# Shaping a minibinder against 6-pyruvoyl tetrahydropterin synthase

Our target is an archaeal enzyme, 6-pyruvoyl tetrahydropterin synthase. The site is a patch of β-sheet, including target residues in two neighboring strands, together with the loops beside it.

Target sequence: MRLEINGWTSKITFSGTHIIPMHKKCGRLHGHDYAINTVIEGEIGKDGIIMDFISVKEFLRGIASELDHRVLIPKKDPRVTVVKDYVFYRLGDKEFKLPLCDCILLDIEVASAETLAEFVLRRLLQKVKFPKNVRRIEIGVDEGRGQGAWTGTDL

Our starting minibinder, 92 residues long: GKDDDDDEDNKVEAKLVKEGSKAKLHLLVKVKDEDIEVESYFDAEGKEPYPLFVIFDAENGNEVELFVNVKYDKKTGEWIVKPKMVVKNKNQ

Folding the sequences together gives this model.
């Protein structure tokens, strides 16, 4: 049995700015509207449901709020340096100096949809308890409509 | 000594903390009466990183040029941090 939470219709969305340093010529600062999607797989419990969505939705909205209107900074990228109230991000001959208050420092190595999905899943598993009839959790992060990355784990 | 231009007011202290395959480089940069934290990461299981080079303004009106080499010492199996700093008064 499969439960789905669509981030677009459930308003689990954020506006974020990032750089993907794939090549030194292609790394431009740009932004997306993002959505966080969830799939919960398991068996119907005694109450006729897999689980109540409320705690998962509330948690994911909290994450989306933290990321919203921020430059998504992968703090573990060696090209990122935090100096007091500033983030420096050096990409070849370019240097970005960003106020720290405009950024969110994420425990990731690149700010891609794939690593954001893994980040969200990791946070969800740390904070939300799933009943034992839940067997699998999947998180998707869409970069605009029509494209996204998914990750998941068996419980 | 006496009549020294005492640059003890300008110094860099470095700390490394290994975090899995990465290492966090934490620098405490003292520029006159101001303390400035600098933080960066490098791949501790890969090749030696390029030197860190950052130019930034302190709140006291000085410009700081910070250059940090990070070297692997094969004899000790440890990473060695070699910071250099130039402080310039922007009012001159």
């Amino acid at each position: 049995m499969r439960l789905e939470i669509n981030g677009w219709t459930s308003k689990i969305t954020f506006s974020g700015t990032h750089i993907i340093p794939m090549h030194k010529k292609c790394g431009r600062l740009h932004g997306h509207d993002y959505a966080i999607n969830t799939v919960i797989e398991g068996e119907i419990g005694k109450d006729g449901i897999i689980m109540d969505f409320i705690s998962v939705k509330e948690f994911l909205r909290g994450i989306a709020s933290e990321l919203d209107h921020r430059v998504l900074i992968p703090k573990k990228d060696p090209r990122v340096t935090v100096v007091k109230d500033y983030v420096f991000y050096r990409l070849g001959d370019k240097e970005f100096k960003l106020p720290l208050c405009d950024c969110i420092l994420l425990d990731i190595e690149v700010a891609s949809a794939e690593t954001l999905a893994e980040f969200v899943l990791r946070r969800l598993l740390q904070k939300v308890k799933f009943p034992k009839n839940v067997r699998r959790i999947e998180i998707g992060v869409d970069e605009g409509r029509g494209q996204g990355a998914w990750t998941g784990t068996d419980l | 000594g006496k009549d020294d231009d005492d640059d003890e007011d300008n110094k860099v202290e470095a700390k490394l903390v290994k975090e899995g395959s990465k290492a966090k480089l934490h620098l405490l940069v003292k520029v006159k009466d101001e303390d400035i934290e600098v933080e960066s990461y490098f791949d501790a299981e890969g090749k030696e990183p390029y030197p860190l080079f950052v130019i930034f303004d302190a709140e006291n009106g000085n410009e700081v040029e910070l250059f940090v080499n990070v070297k692997y010492d094969k004899k000790t199996g440890e990473w060695i941090v070699k910071p250099k700093m130039v402080v310039k008064n922007k009012n001159q």

Every structure and every shift in binding we discuss comes from computation, with no measurement behind it.

The binder's third strand pairs with the target, backbone to backbone: its E37 bonds to target K84, and its E39 to target V82. Its fourth strand lays side chains over target T81, V83 and F88, and its F53 backbone bonds to target R90. All mutations are in the binder. We compare each mutant with the baseline, the best design up to that point.

## V38I/Y41F/E48K

V38 rests against target V83, Y41 lies along target K75 and K76, and E48 sits in a loop with no steady partner. Changing all three is expected to hurt. The mutant has no reliable docked position, so we cannot separate the added methyl from the lost hydroxyl or the reversed charge.

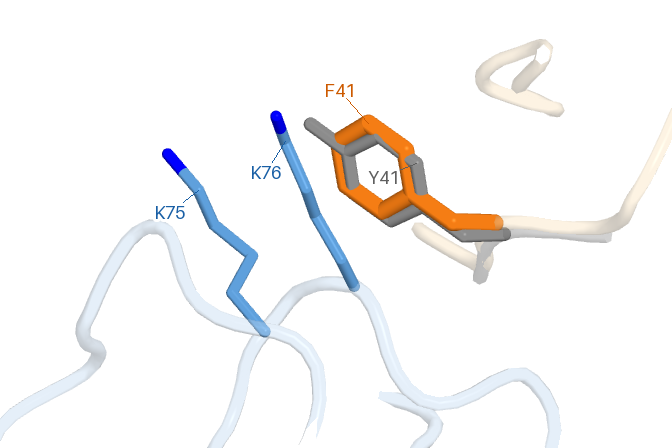
Y41F beside target K75 and K76, with the old side chain gray, the new one orange and target residues blue. Here and below, any dashes link polar atoms that lie close in one sampled model; some don't hold up in repeat predictions, and the text doesn't count them.

## I36V/F56V/E59D

Here we shorten three side chains. I36 grazes target V83 and K84, F56 covers V83, and E59 forms a salt bridge with K84. We expect this to hurt, and the binder's placement becomes uncertain. Losing the aromatic ring may uncover V83, though any of the three could be responsible.

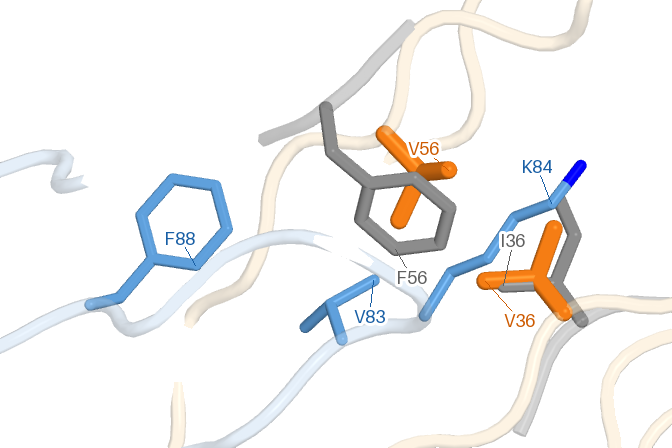
F56V and I36V, overlaid on the baseline pose, with target V83, K84 and F88.

## E19I

E19, on the first strand, only brushes target K76. Isoleucine here is expected to hurt, and leaves no dependable pose. Perhaps an acid near that lysine offers an attraction that a hydrocarbon cannot.

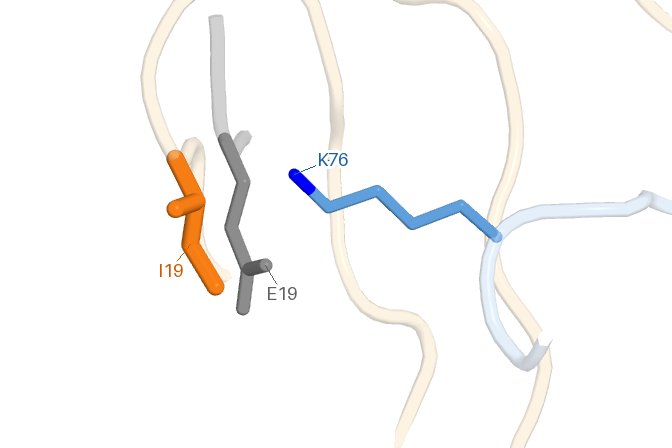
E19I next to target K76.

## V38W/Y41Q/E59W

Now we put tryptophans in place of V38, which meets target V83, and E59, which pairs with target K84. Glutamine replaces the Y41 ring beside target K75 and K76. The combination is expected to hurt. With no trustworthy complex to inspect, crowding, a missing ring and a missing charge all remain plausible causes.

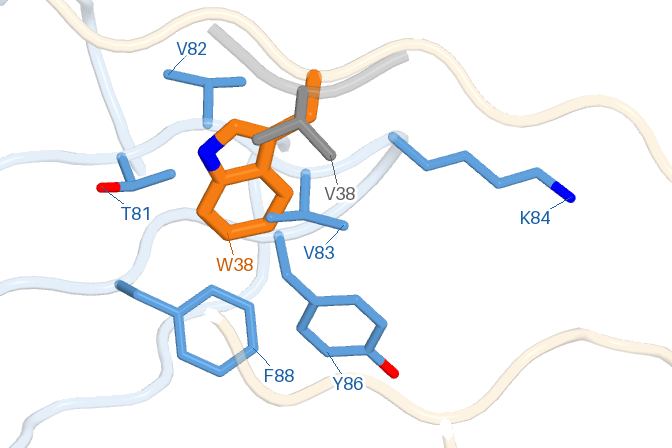
V38W, overlaid on the baseline pose, with target T81, V82, V83, K84, Y86 and F88.

## E34A

Like E59, E34 makes a salt bridge with target K84. Trimming it to alanine is expected to hurt, and the binder no longer docks convincingly. Since this is the only mutation, we can infer that E59 alone does not make up for the missing acid.

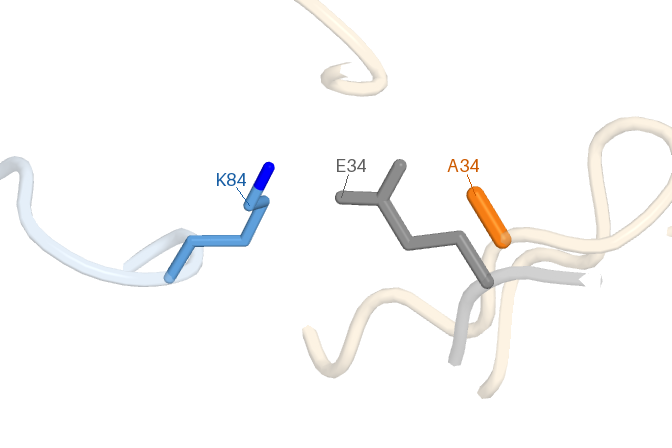
E34A beside target K84.

## E34W/S40H/F42W

All three side chains grow here. E34 pairs with target K84, S40 hydrogen-bonds to the backbone of target V80, and F42 just reaches target P78. This mutant is expected to hurt binding, and its pose is unresolved. Losing the acid could be enough, judging from E34A, so we learn little about the other two positions.

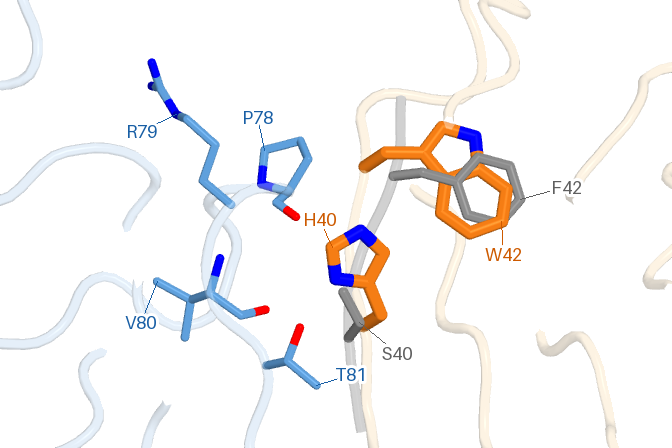
S40H and F42W, overlaid on the baseline pose, with target P78, R79, V80 and T81.

## E37D/V38I/V54D

E37 holds target K84 through its backbone, V38 contacts target V83, and V54 leans on target F88. Together, the mutations are expected to hurt, with no clear binding mode. Putting a charged aspartate against a phenyl ring is a reasonable suspect, but it is not tested alone.

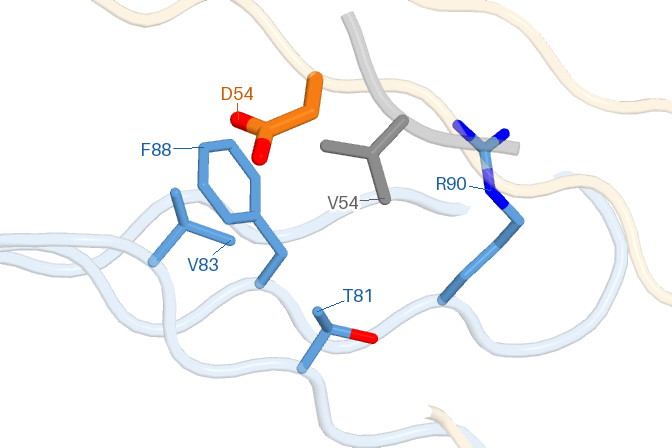
V54D among target T81, V83, F88 and R90.

## V38L

What about changing only V38, the neighbor of target V83? Leucine keeps the position hydrophobic, and is expected to hurt. We get no reliable pose. Valine is compact and branches at its β-carbon, which suits a strand, so leucine may fit less well where the two backbones pair.

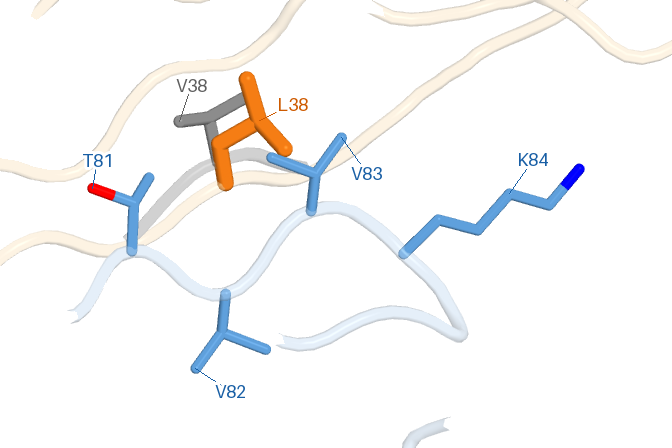
V38L, overlaid on the baseline pose, with target T81, V82, V83 and K84.

## V54L

We make the same substitution at V54, which rests on target F88. This is expected to help a great deal. L54 now spans target T81 and F88, and hydrogen bonds appear elsewhere: binder S40 to target T81, and binder K22 and Y50 to the backbones of target K76 and P78, respectively. The longer side chain probably fills space that valine leaves open, letting the surrounding interface settle. We carry V54L forward as the new baseline.

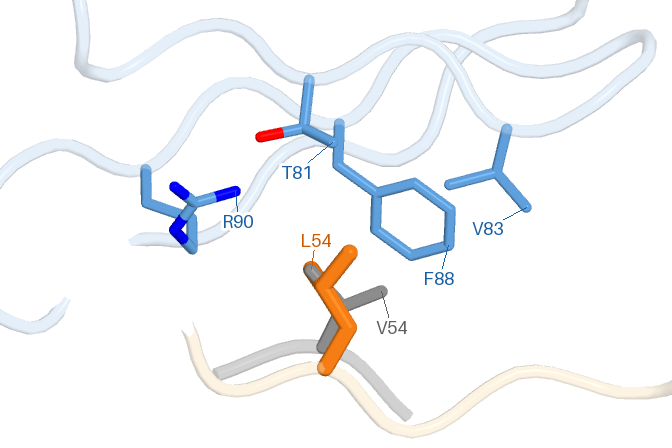
V54L among target T81, V83, F88 and R90.

## H26K

H26 lies on the second strand and has no lasting contact with the target. Lysine here is expected to hurt badly, and the docking becomes uncertain. The contacts offer no explanation.

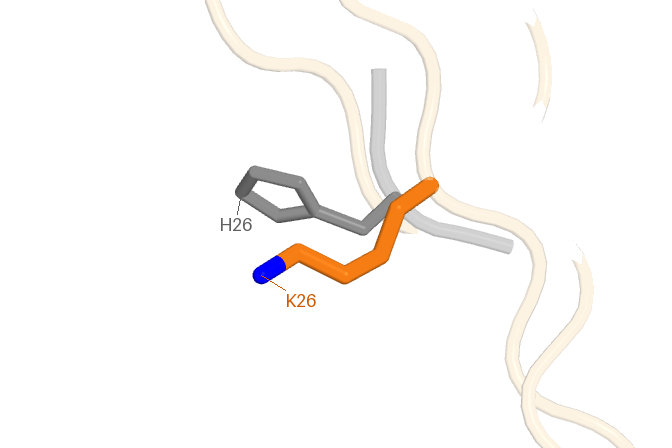
H26K, with no target residue close enough to draw.

## E59D

E59 pairs with target K84, but in this baseline it also sits near the like charge of target D85. Shortening it to aspartate is expected to hurt considerably. The salt bridge survives, and binder K22 and I36 gain contact with target K76 and K84, respectively. However, binder S40 loses its hydrogen bond to target T81, and Y50 its bond to target P78. A shorter acid may keep hold of the lysine only by shifting the binder.

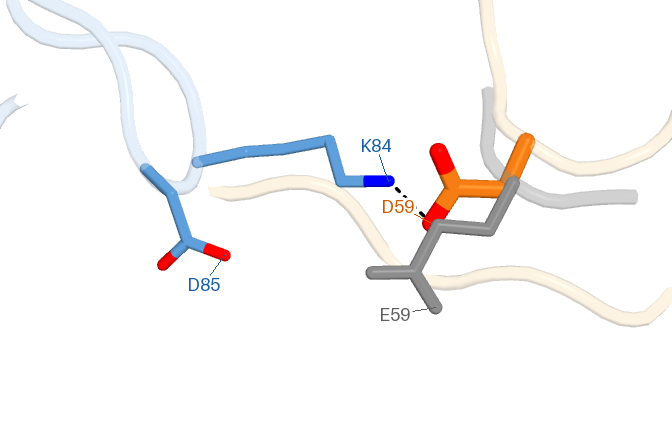
E59D beside target K84 and D85.

## Y41F

Y41 still lies against target K75 and K76, and this time we remove only its hydroxyl. That is expected to hurt severely, and no convincing pose remains. A polar tip may suit these lysines, although the baseline shows no hydrogen bond from it to the target.

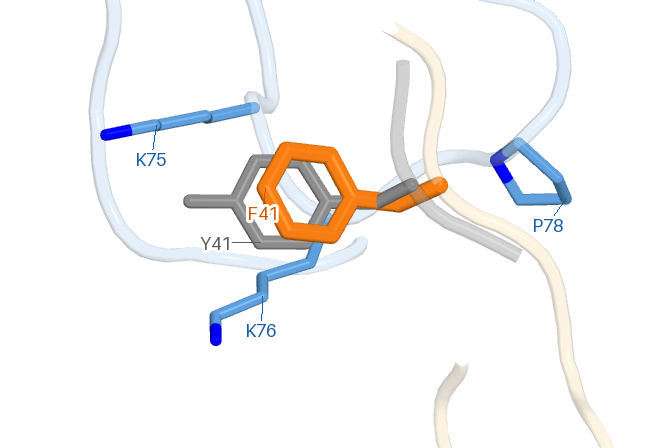
Y41F with target K75, K76 and P78.

## I36S/L54N/E59L

I36 lightly contacts target V83 and K84, L54 covers target T81 and F88, and E59 pairs with K84 near target D85. We expect these replacements to hurt heavily, and the binder cannot be placed with any certainty. Two hydrophobic residues turn polar while a salt bridge is given up, so the likely causes overlap.

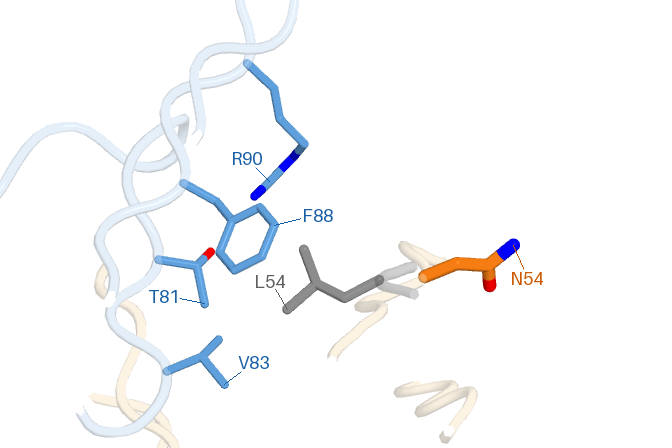
L54N, overlaid on the baseline pose, with target T81, V83, F88 and R90.

## S21K

S21 sits in a loop, without a steady target partner. Swapping in lysine is expected to hurt a lot. K21 finds no partner either, yet the hydrogen bonds from binder S40 to target T81 and from Y50 to target P78 disappear. The effect seems indirect, and its cause is unclear.

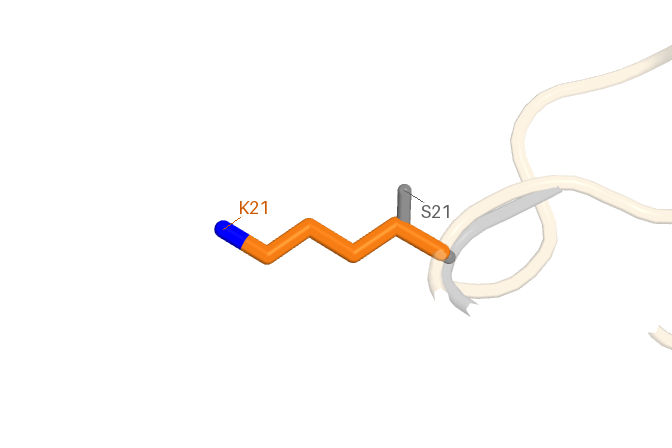
S21K, with no target residue near enough to show.

## K22Y/S40N/I55P

K22 bonds to the backbone of target K76 and touches target E109. S40 bonds to target T81 and the V80 backbone, while I55 skims target F88. This trio is expected to leave binding about the same.

Y22 lies against target K76 and E109, hydrogen-bonding to the latter. N40 keeps serine's bonds and also reaches the backbone of target P78, and the P55 backbone bonds to target R90. But binder L54 loses contact with target F88, so gains and losses may cancel. We keep the V54L baseline.

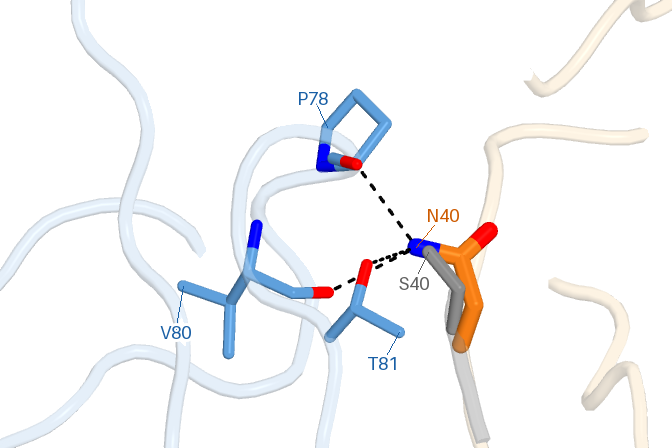
S40N with target P78, V80 and T81.

## E19K/K22D/F56Y

In this baseline, E19 forms a salt bridge with target K76, K22 contacts target K76 and E109, and F56 covers target V83 and F88. Reversing both charges and adding a hydroxyl is expected to hurt greatly. No dependable complex emerges. Lysine may now face lysine, and aspartate glutamate, so repulsion is plausible, though the tyrosine could also contribute.

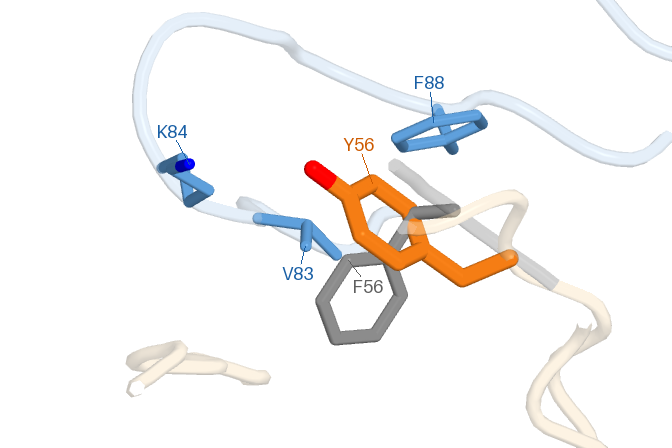
F56Y with target V83, K84 and F88.

## S21K/S40N/P51T

S40 bonds to target T81 and the V80 backbone, while neither S21 nor P51 has a steady target contact. This combination is expected to help, and we adopt all three mutations.

N40 again adds a bond to the backbone of target P78. Binder K22 settles against target K76, and binder E59 is no longer close to target D85. K21 and T51 still have no steady partners. Asparagine's longer polar reach is an attractive explanation, but S40N never appears alone and its other combination is neutral. Since S21K by itself is expected to hurt, context evidently matters, and the credit belongs to the group.

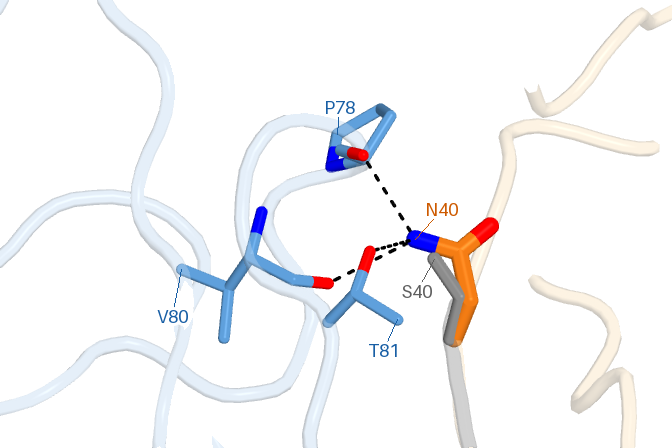
S40N beside target P78, V80 and T81.

## V54L/S21K/S40N/P51T

These four mutations give our best design overall. Its interface is modelled with confidence, and it is predicted to bind far better than the starting design.

Final sequence: GKDDDDDEDNKVEAKLVKEGKKAKLHLLVKVKDEDIEVENYFDAEGKEPYTLFLIFDAENGNEVELFVNVKYDKKTGEWIVKPKMVVKNKNQ

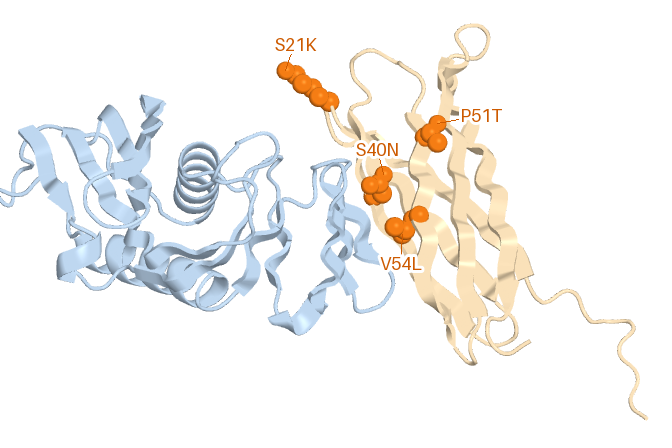
The whole final complex, with the target pale blue, the binder pale orange and the side chains that differ from the start as orange spheres.

So what does this target want? The predictions favor a binder strand paired with target V82 and K84 through positions 39 and 37, with hydrophobic cover alongside. That means compact valine at 38 against target V83, and leucine at 54 across target T81, F88 and R90, our clearest single gain. Phenylalanine stays at 56, over target V83 and F88, though it is only ever changed with other residues.

Around that center, they favor glutamates at binder positions 34 and 59 for target K84, and at 19 for target K76. Binder K22 pairs with target E109, Y41 lies along target K75 and K76, and Y50 rests on target P78. Position 40 suits a small hydrogen-bonding side chain that reaches target T81 and the nearby backbone, with asparagine in the best design.

The predictions argue against removing or shortening those acids, enlarging V38 and stripping the hydroxyl from Y41. Less directly, they discourage polar residues at 54. They also warn us against assuming that positions without target contacts, such as binder 21 and 26, are free to change.